The target is bis(5'-nucleosyl)-tetraphosphatase [asymmetrical] from Bacillota.

Target sequence: MTEEKSCGAVVYSQSAEVFVYLILRHTAGHWSFPKGHMEGSETEIETALREISEETGLTVKLDPGFRQTNIYAPKPDVTKEVIYFIARSASLKVRIQLTEITAMQWCPLPEALTLLTYETDRMILRQADAYLKSVADK

Starting binder sequence: QNPENEKIIKELEEMIERLKEILSQLRQIKNELIRQGDEKFDDLIEIIIEIMVYLFVIMIILDKIIEKLESQ

Here is the predicted structure of the unmutated complex.
């Protein structure tokens, strides 16, 4: 039994009251959020910020008030947990890390839901969008 | 339904379809430039992404106008 843990975030930006989300195509072929394995003694937030910076070049403001977990088995003897926060980017300027990421797309919720490969990621994105709309109304 | 509104709604729907075609073309260009991996295209890729995001915003606004006209 092997356990793996990764951290990342639903990265968004806002243009004219419309939220757009950053979705990445990983070298393995799936579309998901920026994320990666924890290193050394990093906290979950430190991991998420580092992985976002490495994979996309973005410096973001992370909101720890949103934290969701996705657990799955990428191999029969491996259990993987991914912790997702939410993070705001003021910039749309992305430089993908081609060793890990092959494509990127900024898109609103409906298009992002279609683009995401896994239903569990779609559930996380819906929760993130609802969270953003709830805090924006305040 | 209001017949004047139905004509306007049809025109707005046609605009949205044309915008989707432009978005598809921009996406294909963006993806090819990214695939090439040459840093000289980074600024162009950013501009294309900004245009695509603005087009998404316009399409969402057009959908809202359609919803309001349908509710009259």
């Amino acid at each position: 039994m092997t356990e793996e843990k990764s951290c990342g975030a639903v990265v968004y930006s806002q243009s004219a009251e419309v939220f757009v989300y950053l979705i990445l195509r990983h070298t393995a072929g799936h579309w998901s959020f920026p994320k990666g394995h924890m290193e050394g003694s990093e906290t979950e937030i430190e991991t998420a910020l580092r992985e976002i910076s490495e994979e996309t070049g973005l410096t973001v403001k992370l909101d720890p008030g949103f934290r969701q977990t996705n657990i799955y088995a990428p191999k029969p003897d491996v259990t993987k947990e991914v912790i997702y926060f939410i993070a705001r980017s003021a910039s749309l300027k992305v430089r993908i890390q081609l060793t890990e990421i092959t494509a990127m797309q900024w898109c609103p919720l409906p298009e992002a839901l279609t683009l995401l490969t896994y239903e569990t990621d779609r559930m996380i994105l819906r929760q993130a969008d609802a969270y953003l709309k709830s805090v924006a109304d305040k | 339904q209001n017949p004047e509104n139905e004509k306007i709604i049809k025109e707005l729907e046609e605009m949205i379809e044309r915008l989707k075609e432009i978005l598809s073309q921009l996406r294909q260009i963006k993806n090819e430039l990214i695939r090439q991996g040459d840093e000289k295209f980074d600024d162009l890729i950013e501009i294309i992404i900004e245009i695509m995001v603005y087009l998404f915003v316009i399409m969402i606004i057009l959908d809202k106008i359609i919803e309001k006209l349908e509710s009259q």

All structures and binding outcomes here are predictions from computed models, not measurements.

## Candidate 1

Problem: Binder F56, on helix 2, rests against target C107, P108 and E111. True or false: compared with the starting design, F56R changes predicted binding very little.

Solution: False; predicted binding deteriorates. The model cannot place this binder reliably. A flexible, charged arginine probably covers the patch less well than an aromatic ring.

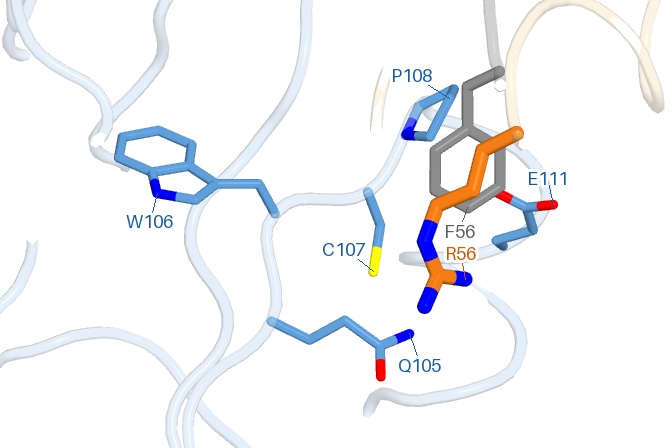
F56R beside target C107, P108 and E111, with the old side chain gray, the new one orange and target residues blue. Each close-up shows one of several predicted models, with close polar atoms joined by dashes; the discussion ignores those that don't recur across predictions.

## Candidate 2

Problem: Binder R27, on helix 1, only grazes target Q105. Determine whether R27T retains, exceeds or falls short of the starting design's predicted binding.

Solution: It exceeds it, and this candidate becomes the current lead. T27 also just grazes Q105, so the contacts do not explain the gain.

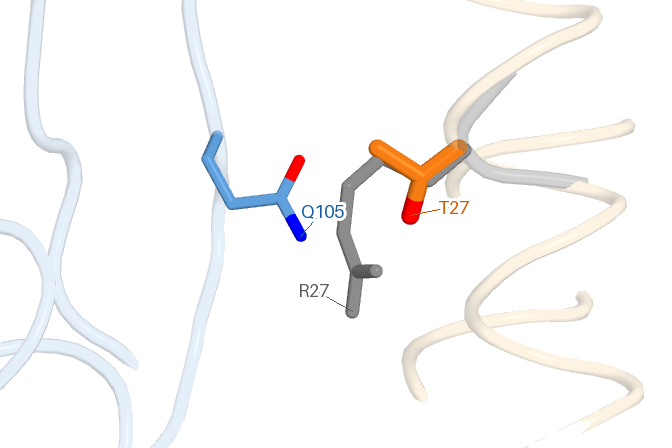
R27T beside target Q105.

## Candidate 3

Problem: Binder K30, on helix 1, hydrogen-bonds to target Q105 and the backbone of M104. Would dropping K30A from the panel mean missing a better binder?

Solution: No; predicted binding declines, and no dependable binding arrangement emerges. Alanine's methyl group can make neither hydrogen bond, which likely removes an anchor for helix 1.

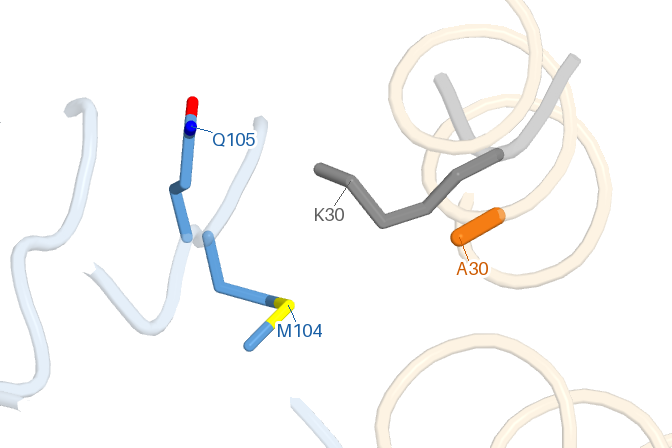
K30A beside target M104 and Q105.

## Candidate 4

Problem: Binder E46, on helix 2, lies against target K93. Would E46D be a gain or a loss for predicted binding?

Solution: A large gain, and the current lead now carries R27T and E46D. D46 keeps the K93 contact and adds a salt bridge to target R95. Binder D42 also settles against R95, while binder D43 loses its salt bridge to K93. The charge is unchanged, so the shorter side chain probably places its carboxylate better.

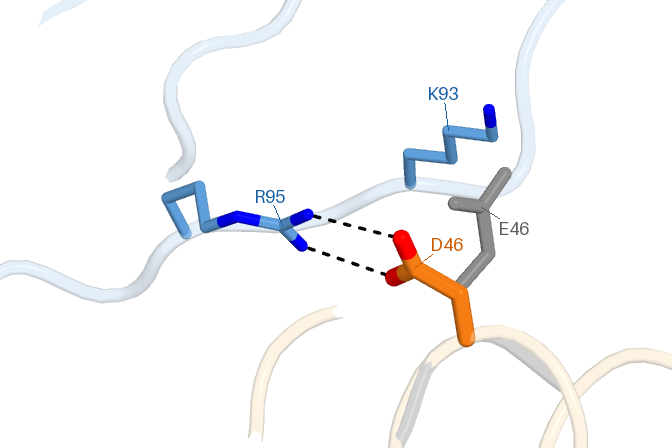
E46D beside target K93 and R95.

## Candidate 5

Problem: Binder N5, early in helix 1, has no consistent contact with the target. True or false: compared with the current lead, N5D changes predicted binding very little.

Solution: True. D5 also stays clear of the target, so the added charge probably has no partner to attract or repel. The substitution is not kept.

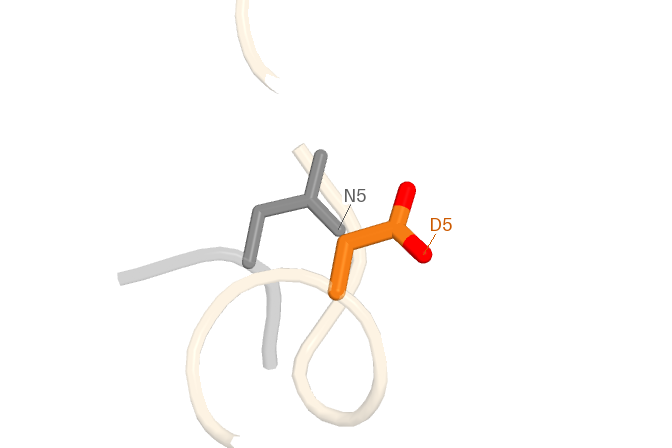
N5D, with no target residue near enough to draw.

## Candidate 6

Problem: On binder helix 2, F56 covers target C107, P108 and E111, and V57 meets target S15 and V18. Determine whether F56N with V57N retains, exceeds or falls short of the current lead's predicted binding.

Solution: It falls far short, and the binder's placement becomes uncertain. Two polar amides probably suit this largely nonpolar surface poorly, though their separate effects are unknown.

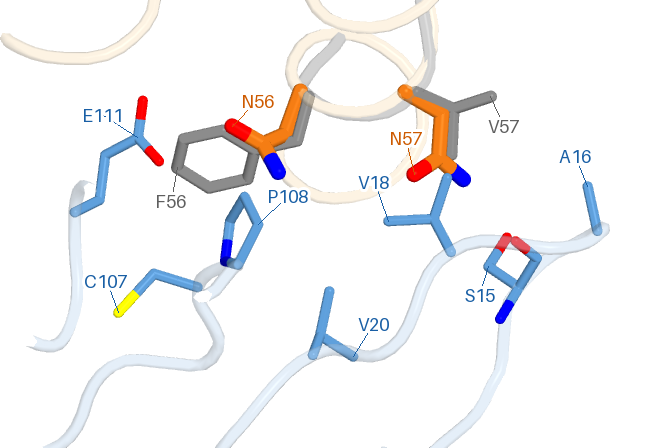
F56N and V57N, laid onto the earlier design's pose, near target S15, V18, C107, P108 and E111.

## Candidate 7

Problem: Binder I34, on helix 1, nestles against target I96 and M104. Would leaving out I34L mean missing a better binder?

Solution: No; it is predicted to bind about the same, and the current lead stays. L34 keeps both contacts, while binder K30 gains packing with M104 and binder I49 loses target W106. The site seems to accept either similarly sized hydrophobic side chain.

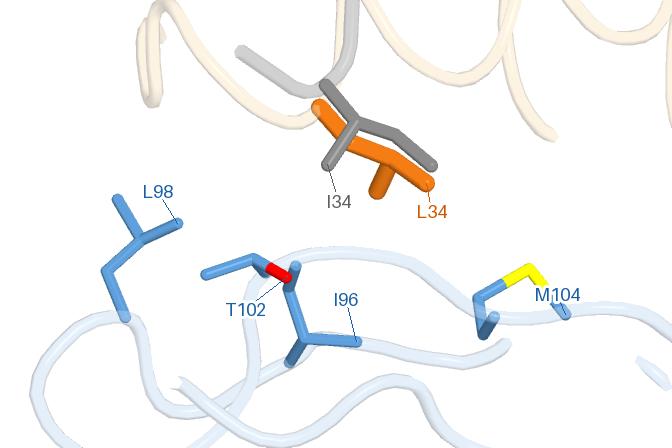
I34L beside target I96 and M104.

## Candidate 8

Problem: On binder helix 2, F56 spans target C107, P108 and E111, while M59 only brushes E111. Would F56V with M59R be a gain or a loss for predicted binding?

Solution: A loss. R59 forms a salt bridge with E111, but V56 reaches only P108. Target W106 trades binder I49 for V53, and binder K30 adds packing with target M104. The lost ring coverage may outweigh the new bridge, although neither substitution is tested alone.

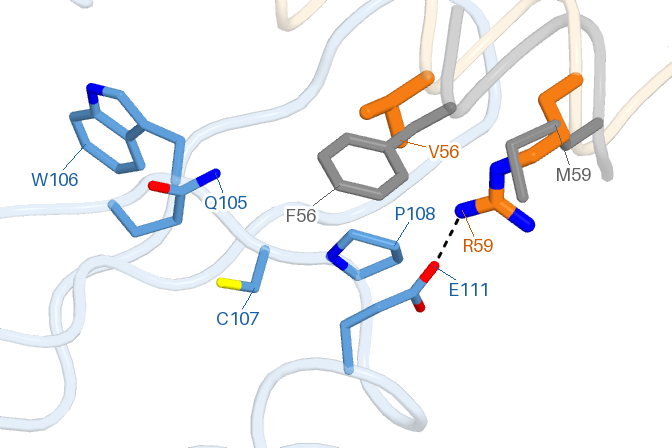
F56V and M59R near target C107, P108 and E111.

## Candidate 9

Problem: Binder E50, on helix 2, makes glancing contact with target L92. True or false: compared with the current lead, E50K changes predicted binding very little.

Solution: False; predicted binding deteriorates. K50 has the same faint contact, so packing offers no explanation. Losing a negative charge near the target loop bearing K93 and R95 may be responsible.

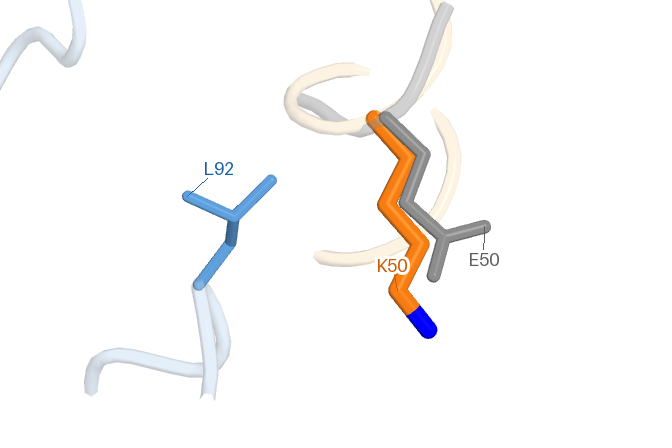
E50K beside target L92.

## Candidate 10

Problem: Binder N31, on helix 1, lightly touches target A103 and M104. Determine whether N31K retains, exceeds or falls short of the current lead's predicted binding.

Solution: It falls short. K31 keeps no lasting contact with the target. A compact, neutral side chain may fit this edge better, but such light contacts are weak evidence.

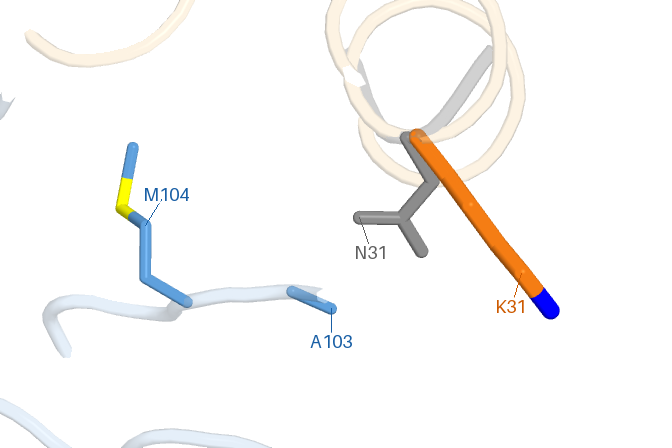
N31K beside target A103 and M104.

## Candidate 11

Problem: On binder helix 2, D46 contacts target K93 and forms a salt bridge with R95, while Y54 skims target S15. Would setting aside D46Y with Y54F mean missing a better binder?

Solution: No; predicted binding declines sharply. Y46 lies against target L92 and K93 but loses the bridge, and F54 no longer holds any target contact. The missing carboxylate is the likelier cause, though Y54F may contribute.

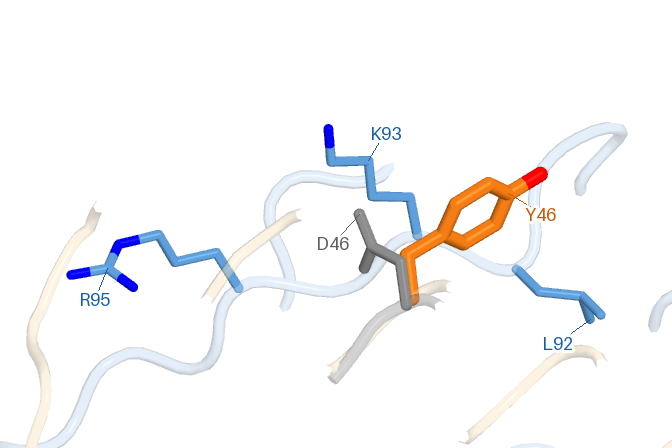
D46Y beside target L92, K93 and R95.

## Candidate 12

Problem: Binder I34 sits against target I96 and M104, and binder E50 grazes target L92. Would I34L with E50I be a gain or a loss for predicted binding?

Solution: A loss. L34 keeps both partners, I50 still grazes L92, and binder T27 gains a hydrogen bond to target Q105. Since I34L alone changes little, E50I is the likely cause. Like E50K, it removes an acid near the target's basic loop.

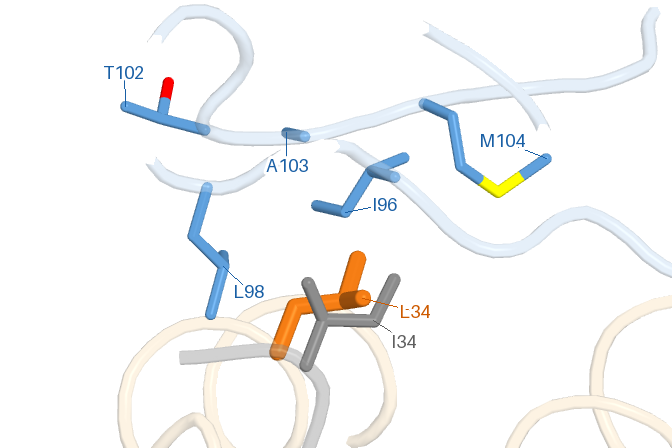
I34L beside target I96 and M104.

## Candidate 13

Problem: Binder D46 touches target K93 and pairs with target R95. True or false: compared with the current lead, D46Q changes predicted binding very little.

Solution: False; predicted binding deteriorates greatly. Q46 keeps the K93 contact, but its neutral amide cannot form the salt bridge. Glutamate, tyrosine and glutamine all lack that bridge here, suggesting that both charge and short reach matter.

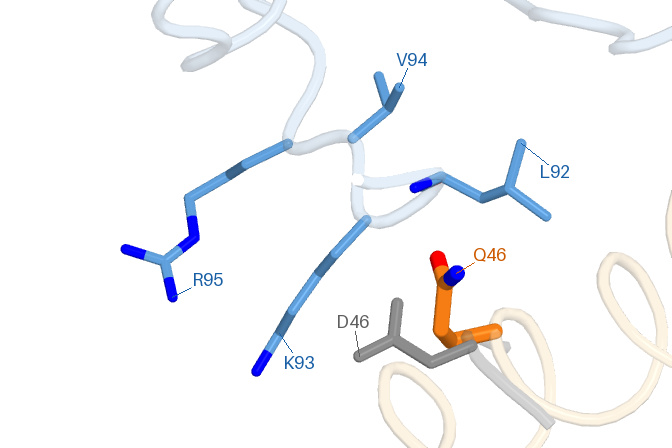
D46Q beside target K93 and R95.

## Candidate 14

Problem: Binder V57 fits against target S15 and V18. Determine whether V57H retains, exceeds or falls short of the current lead's predicted binding.

Solution: It falls far short. H57 keeps only V18, and a new salt bridge from binder K64 to target E17 does not compensate. The site probably prefers a small nonpolar side chain to a bulkier, polar ring.

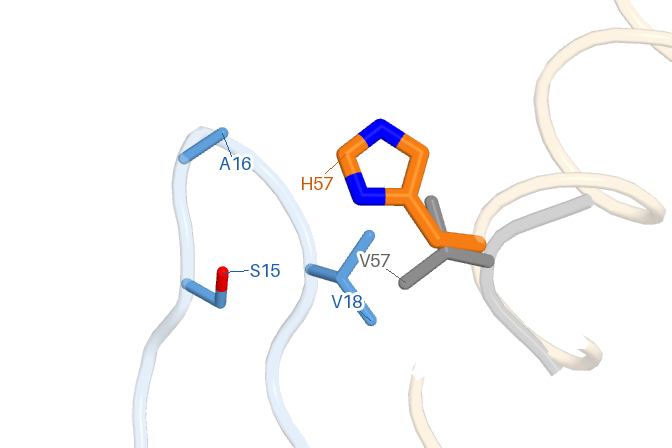
V57H beside target S15, A16 and V18.

## Candidate 15

Problem: On binder helix 2, D42 lies along target R95 and forms a salt bridge with it, while F56 covers target C107, P108 and E111. Would discarding D42H with F56L mean missing a better binder?

Solution: No; predicted binding drops steeply. H42 still lies along R95, but a hydrogen bond replaces the bridge, and L56 reaches only P108. Target W106 again trades binder I49 for V53. Weaker charge pairing and reduced coverage could both contribute.

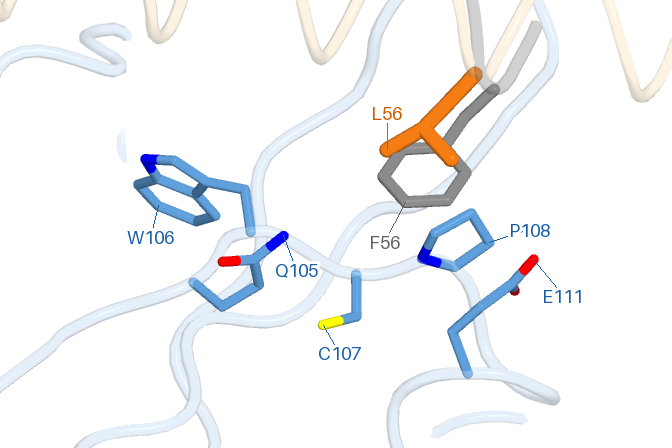
F56L beside target C107, P108 and E111.

## Candidate 16

Problem: Binder I29, on helix 1, and I61, on helix 2, both lack a persistent target contact. Would I29E with I61Y be a gain or a loss for predicted binding?

Solution: A gain, and both substitutions join the current lead. Y61 hydrogen-bonds to the backbone of target A16, while E29 remains away from the target. Tyrosine's reach and hydroxyl plausibly extend the interface, but neither substitution can be credited alone.

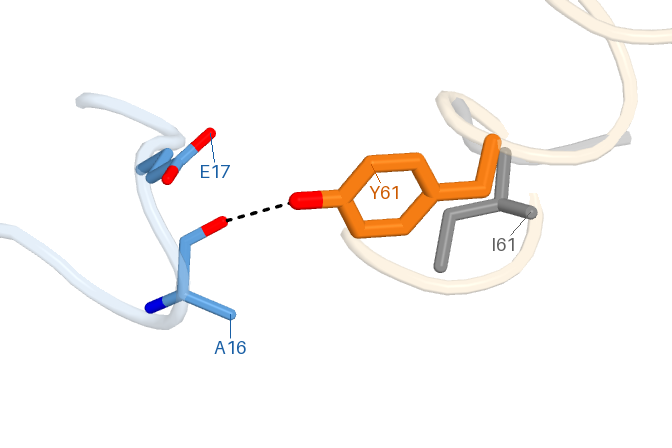
I61Y beside target A16 and E17.

## What this target wants

The best design carries R27T, I29E, E46D and I61Y. Its interface is modelled with confidence, and it is predicted to bind far better than the start.

Final binder sequence: QNPENEKIIKELEEMIERLKEILSQLTQEKNELIRQGDEKFDDLIDIIIEIMVYLFVIMIYLDKIIEKLESQ

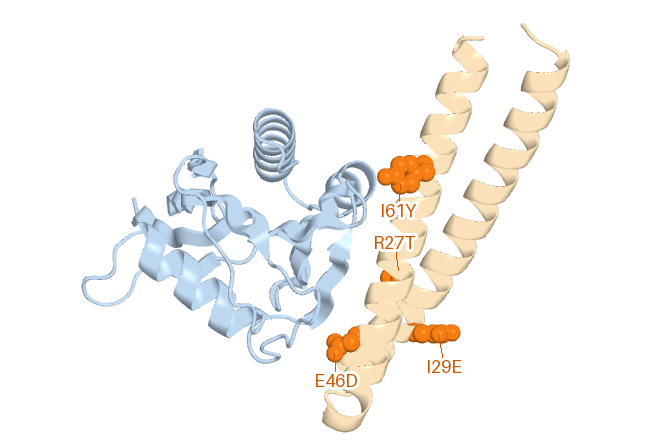
The final complex, with the target pale blue, the binder pale orange and side chains that differ from the start as orange spheres.

The predictions favor acids facing the target's basic loop: binder D42 and especially the short D46 pair with target R95, and E50 is best left acidic. On helix 1, they favor K30 for hydrogen bonds to target M104 and Q105, and isoleucine or leucine at 34 against target I96 and M104. Threonine is preferred to arginine at 27.

Along helix 2, the modelled interface is mostly nonpolar. Binder I49 meets target M104 and W106, V53 meets L92, and I60 meets V18 and P108, though these three are never varied. The predictions favor aromatic F56 over target C107, P108 and E111, and compact V57 against target S15 and V18. Binder Y61 may add an anchor at the target's A16 backbone.

They argue against removing those acids, trimming K30, placing lysine at 31, shrinking F56, or putting polar side chains at 56 and 57. A new salt bridge elsewhere does not rescue the candidates that lose packing at those two positions.